A tryptophan on one helix of the target, a chromosome segregation ATPase from Actinopolymorpha, formed the hub of the site modelled for a 63-residue minibinder. Both helices of the binder gathered side chains around its broad indole ring.

Target sequence, possibly a single domain of the protein: MKAATPTGKAAVCARALAVQNSVGVLTAQDYTKVRNSQQNIAQVQKNLQSLQAVAPPEWKEQIAALSRAVSQLGKAIENLQGQATTAKAWQALGSAAEGVGKSTDNLRQSLSSTCPDLREGLAH

Starting binder: SSRSERKRLAEEAKREFMRVIKKIIKKEERREEEEEEDEEEEEEDIAEALSLLFMYLYIAANA

Co-folded model of the target and the binder:
């Protein structure tokens, strides 16, 4: 049998799992040294771009919204790391974090009925 | 159910992250008024905020 290219659902679910796993790697890191956050953010973005490439039309906007929110988060972190911090820079971090949380929840709800394997997490 | 408890934990983690952010914002507003900077404290605040943020996002992604 030749190597199968995952079709529709299988490709989406495999790549969505990769996104979930890259988020898991983020939480396992020691952030007392801040430099690792940008590499981890970039990995999440790479996995989101991979997911976007195979997602059916009804999910593309939700994936794009999450990718934009993650980009906003990365920019907010970069600004805090690269300059003297300001109240506005911290407000931007809070807003970006809320956006990522909301977009993640929206996408996860959309995927949960199609991709039941995404329910696996630290609870097991 | 465990999904309901994971959602509750995600909301608590979100609240704790936002509480820390608001505390830091008030501290930064005082520093700006007094024209003070403390780069070591800023690095510590960034590390604390990122740790809480990614814990929140992880719990939320698995709820």

All structures and effects described here were computed, and none was confirmed by experiment. Each variant was made from the running best, initially the starting binder.

The first mutation, I46V in the binder's second helix, was predicted to be damaging. I46 had rested against target L80 and the tryptophan, W90. Valine is shorter by one carbon and may have filled this hydrophobic space less well, although the variant could not be placed reliably on the target.

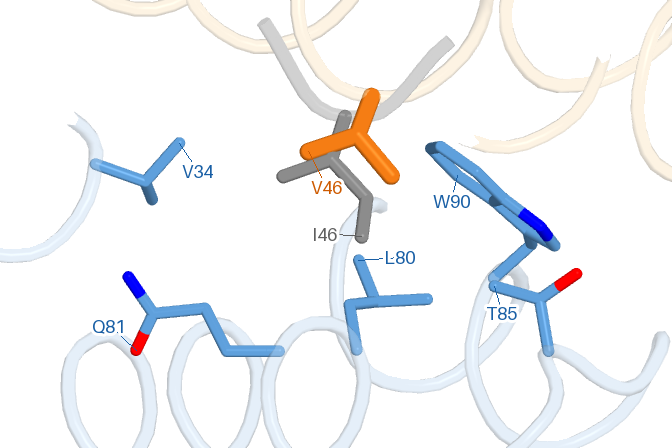
I46V is shown with the old side chain in gray, the new one in orange, and target residues including L80 and W90 in blue. These views use one predicted model apiece and draw its polar contacts as dashes; a bond that most other predictions lack is treated as absent in the text.

R3H, near the start of the first helix, was disfavored by the calculation. Binder R3 had lain against target R119, bringing like charges together. Histidine should ease that repulsion, so the old contacts offered no clear explanation, and the new arrangement was uncertain.

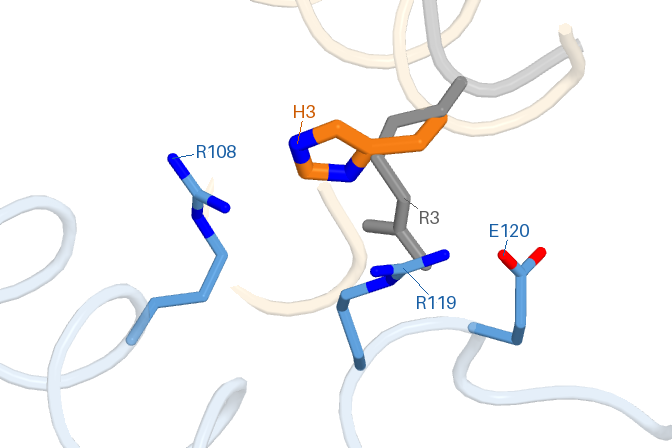
R3H is shown with target R108, R119 and E120.

With F54L, in the second helix, the modelled interface deteriorated sharply. The phenylalanine had lain across target L26, T27 and Y31. No dependable complex emerged with leucine, suggesting that hydrophobic character alone was not enough here.

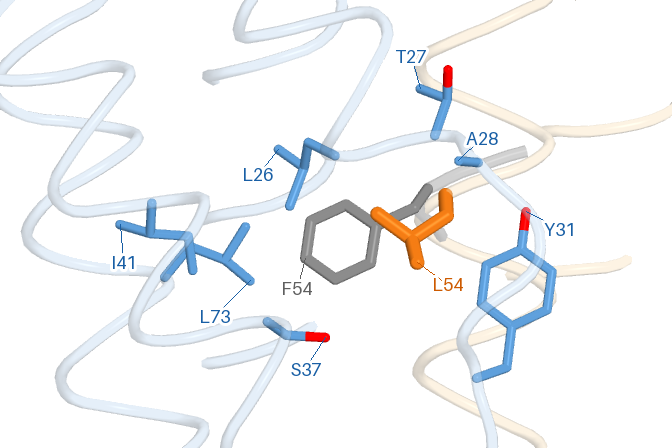
F54L is shown among target residues including L26, T27 and Y31.

S51D, also in the second helix, was strongly disfavored. The serine had only grazed target Y31, and the aspartate variant had no well-defined placement. A charge partly shielded from water beside that ring may have been costly.

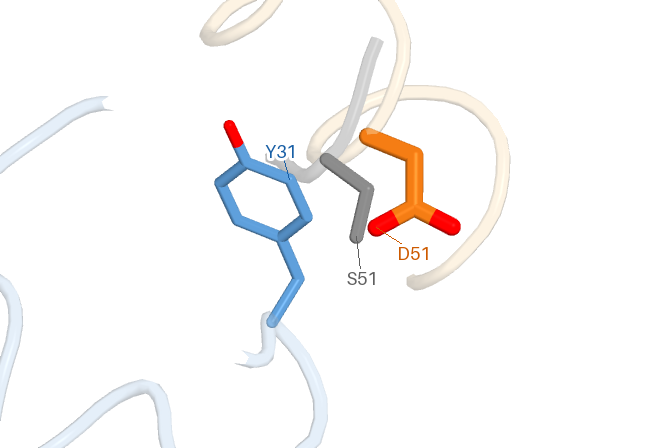
S51D is shown beside target Y31.

I25Y, in the first helix, was predicted to be severely damaging. The isoleucine had fitted against target W90 and Q91. The longer, rigid tyrosine perhaps crowded this spot, but the model was too uncertain to show it.

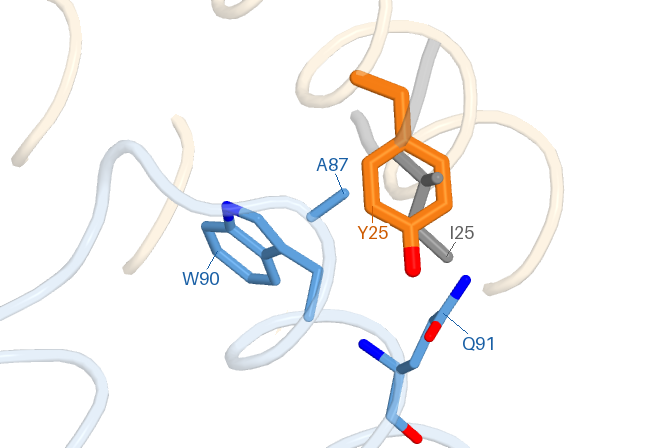
I25Y is shown with target A87, W90 and Q91.

Combining E32R with F54L caused a large deterioration and left the binder's position unresolved. E32, in the first helix, had accepted a hydrogen bond from the backbone of target A87, a role that an arginine side chain cannot fill. Since F54L was very damaging alone, the contribution of E32R remained unknown.

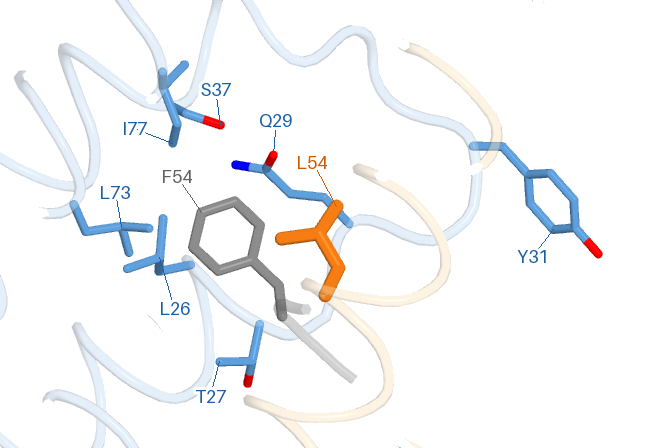
F54L from the double variant is shown with target residues including L26, T27 and Y31.

The calculation strongly disfavored A63D, at the binder's C-terminus. The alanine backbone had formed a hydrogen bond with target R108. Aspartate might seem a natural partner for that arginine, but no trustworthy complex resulted, and the contacts did not explain why.

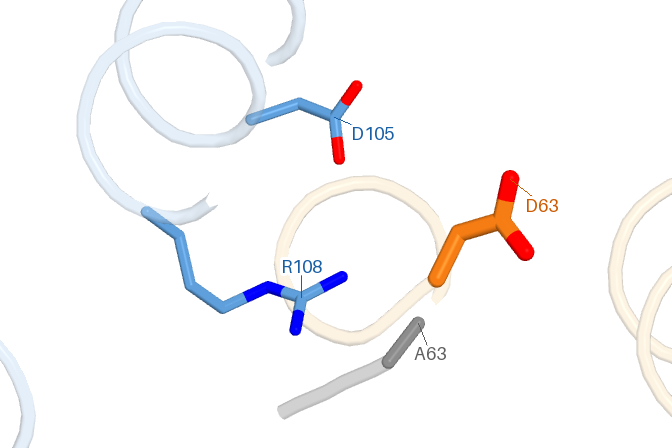
A63D is shown with target D105 and R108.

With E28A, in the first helix, the modelled interface improved greatly, and this variant became the running best. The glutamate had hydrogen-bonded to target T85 and pressed against T85, T86, A87 and W90, whereas alanine touched only A87. Elsewhere, binder F54 gained contact with target S37 and binder A61 with target V23, while binder N62 lost its hydrogen bond to target Q20. Burying a carboxylate against this target loop may have cost more than its hydrogen bond repaid, a cost avoided by the small, helix-favoring alanine.

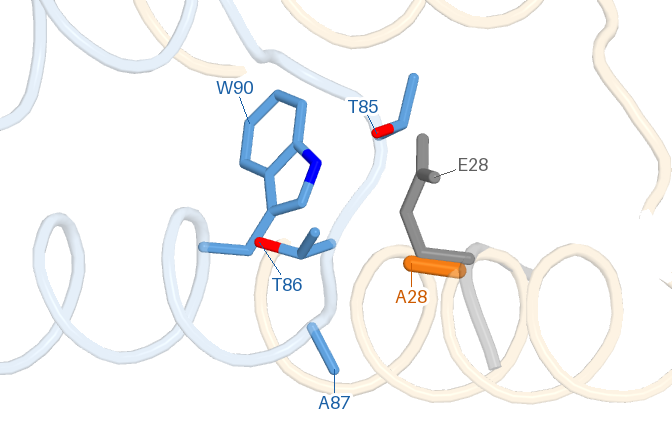
E28A is shown with target T85, T86, A87 and W90.

Y56F and L57M, made together in the second helix, were predicted to be highly damaging. In the running best, Y56 had brushed target A97 and G101, while L57 sat against V100. Both mutations were conservative, yet the variant lacked a reliable placement, and neither could be singled out as the cause.

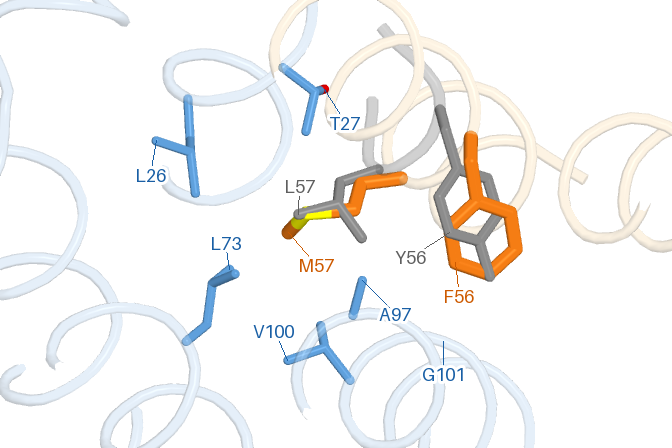
Y56F and L57M are shown with target residues including A97, V100 and G101.

A60L, near the end of the second helix, was favored by the calculation and carried forward. Alanine had engaged target R108 through a backbone hydrogen bond, whereas leucine reached target G101 and T104. Because glycine has no side chain, it leaves a hollow on a helix, which leucine plausibly filled. Binder L50 also gained contact with target Y31, while binder F17 lost contact with target L93.

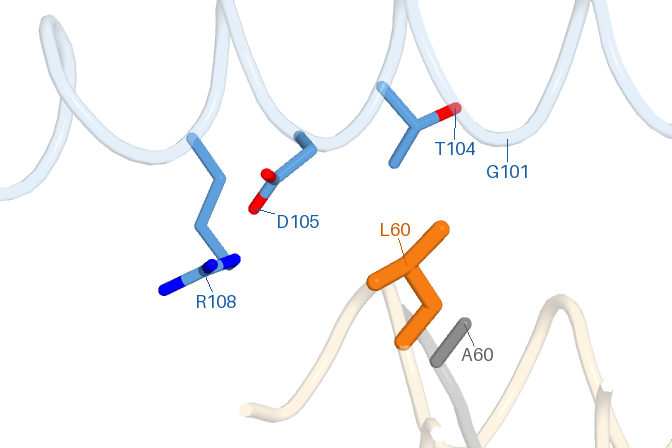
A60L is shown with target G101, T104, D105 and R108.

M18F, in the first helix, was predicted to be advantageous and joined the running best. Methionine had touched target E98, while phenylalanine covered G94 and A97 as well. These small residues probably offered a flat surface suited to an aromatic ring. Binder F54 also picked up contact with target T27.

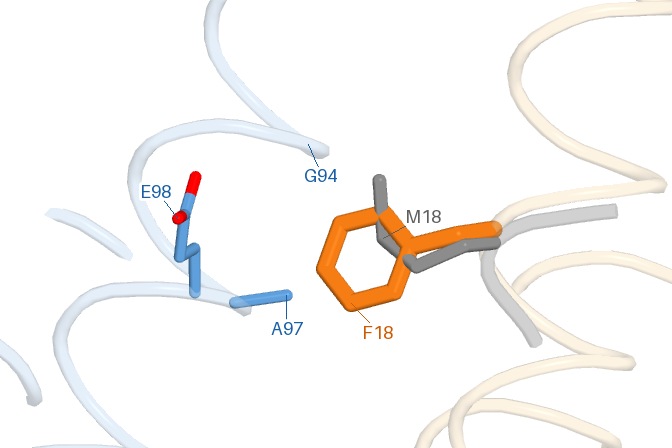
M18F is shown with target G94, A97 and E98.

The second-helix pair A49S and F54Q improved the modelled interface, and both mutations were retained. Serine lay against target W90, as alanine had. Glutamine gave up the phenylalanine's contacts with target L26, Y31 and S37 and settled against T27 and A28, hydrogen-bonding to the A28 backbone and, through its own backbone, to T27.

Binder L50 gained packing and a backbone hydrogen bond with target T27, while binder Y58 lost its contact there. Target R108 lost a hydrogen bond to the binder's L60 backbone and acquired a like-charged neighbor in binder K7. The polar contacts along the target loop may have outweighed these costs, but neither mutation was tested alone.

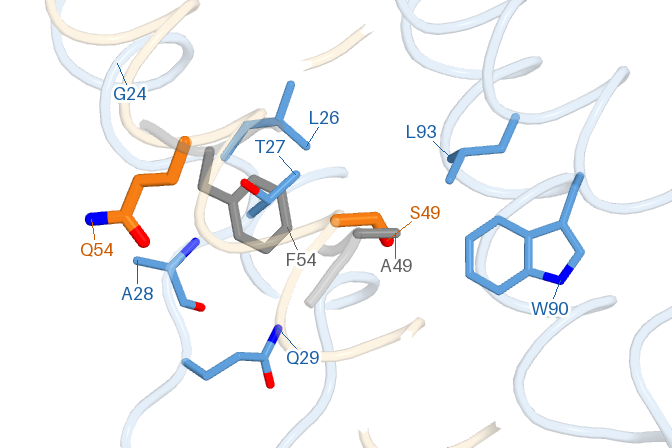
F54Q and A49S are shown with target residues including T27, A28 and W90.

F17Y together with Q54L was heavily disfavored and yielded no credible complex. F17, in the first helix, had rested on target A97, where an added hydroxyl might be hard to bury. Leucine also lacks the amide with which Q54 had bonded to target A28. Either mutation could have been responsible.

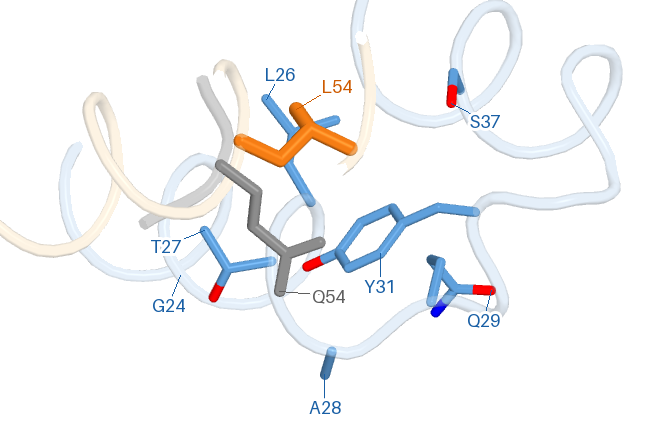
Q54L from the double variant is shown with target residues including T27, A28 and Y31.

Q54L alone was predicted to be very damaging. Leucine contacted target L26, T27 and Y31, much as phenylalanine once had, but the hydrogen bonds of Q54 disappeared, as did the one between binder L50 and target T27. Leucine had now fared poorly against both alternatives, perhaps because it supplied neither a broad aromatic face nor a polar group for the loop.

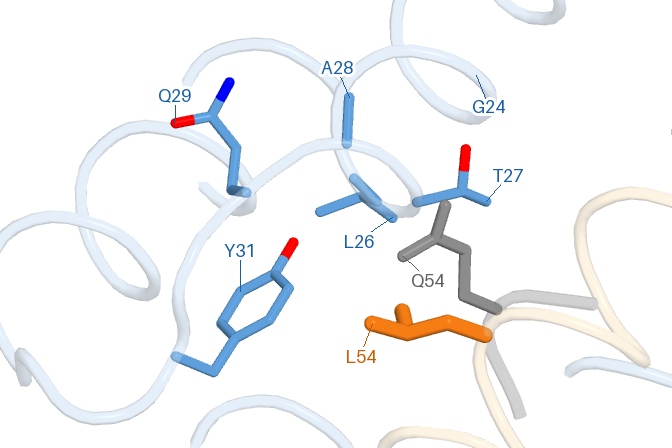
Q54L is shown with target residues including L26, T27, A28 and Y31.

The modelled interface deteriorated markedly with E42W, in the second helix. Glutamate had touched target T85, and tryptophan extended to A84 and W90 as well. Other contacts appeared, including backbone hydrogen bonds from binder L60 and A61 to target R108 and Q20, respectively. However, binder E32 lost its packing against target T86, and binder L50 its hydrogen bond to target T27. The bulky ring may have shifted the binder, adding contacts at the expense of fit.

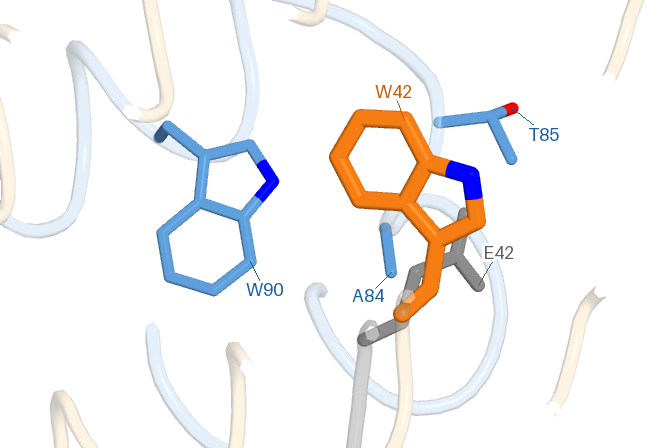
E42W is shown with target A84, T85 and W90.

F17M was strongly disfavored by the calculation. The phenylalanine had covered target A97, and the methionine variant could not be positioned with confidence. A flexible chain may have been a poor substitute for a rigid, nonpolar ring.

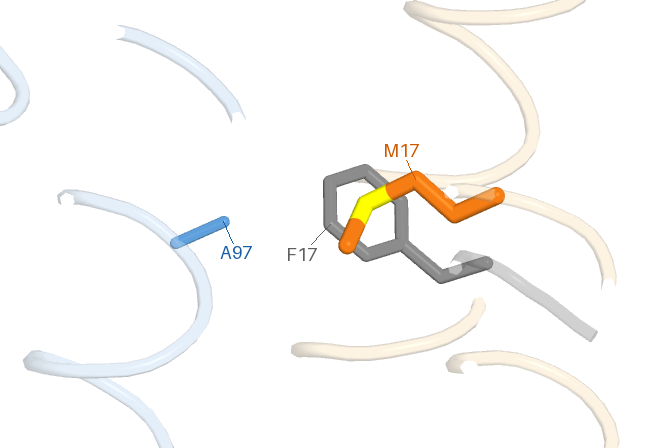
F17M is shown beside target A97.

Y58H, in the second helix, was predicted to be severely damaging. Tyrosine had lain against target G24, whereas histidine only skimmed T27 and A28. Binder L50 exchanged its packing and hydrogen bond at target T27 for contacts with Y31 and T32, and binder F17 regained target L93. The smaller, more polar ring apparently failed to cover the glycine and keep the binder seated by the loop.

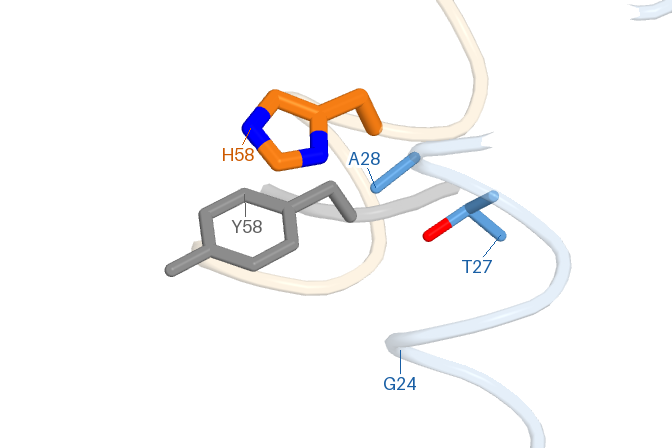
Y58H is shown with target G24, T27 and A28.

The best design overall carried M18F, E28A, A49S, F54Q and A60L. The calculation favored it greatly over the starting binder and modelled its interface with confidence.

Final binder: SSRSERKRLAEEAKREFFRVIKKIIKKAERREEEEEEDEEEEEEDIAESLSLLQMYLYILANA

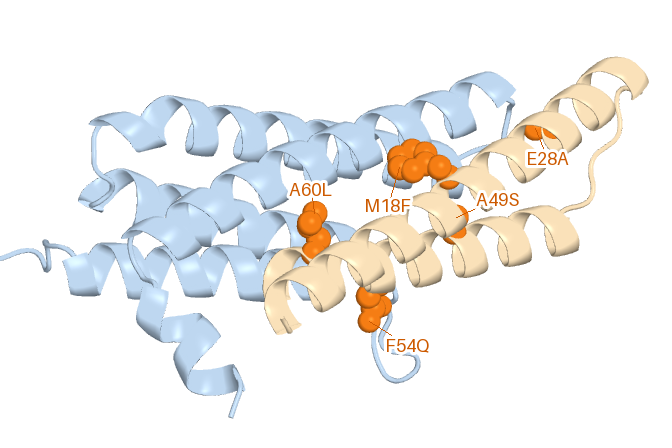
The final complex is shown with the target in pale blue, the binder in pale orange, and the side chains that differ from the start as orange spheres.

For this target, the predictions favored a binder that surrounded target W90 with I21, I24, I25 and I46, flanked by D45 and S49, and placed a small residue at binder position 28 against target A87. Large nonpolar side chains suited the small residues along the target helix: binder F17 and F18 over A97, with F18 also covering G94, and binder L60 over G101 and T104. Binder L50, L53 and L57 extended this hydrophobic face. At the target's T27 and A28 loop, the preferred arrangement used a hydrogen-bonding glutamine at binder position 54, introduced together with S49, and a tyrosine at position 58 over target G24. The predictions argued against leucine at binder position 54, aspartate at 51 or 63, histidine at 3 or 58, methionine at 17, a shorter side chain at 46, and bulky aromatic rings at 25 or 42 beside the tryptophan.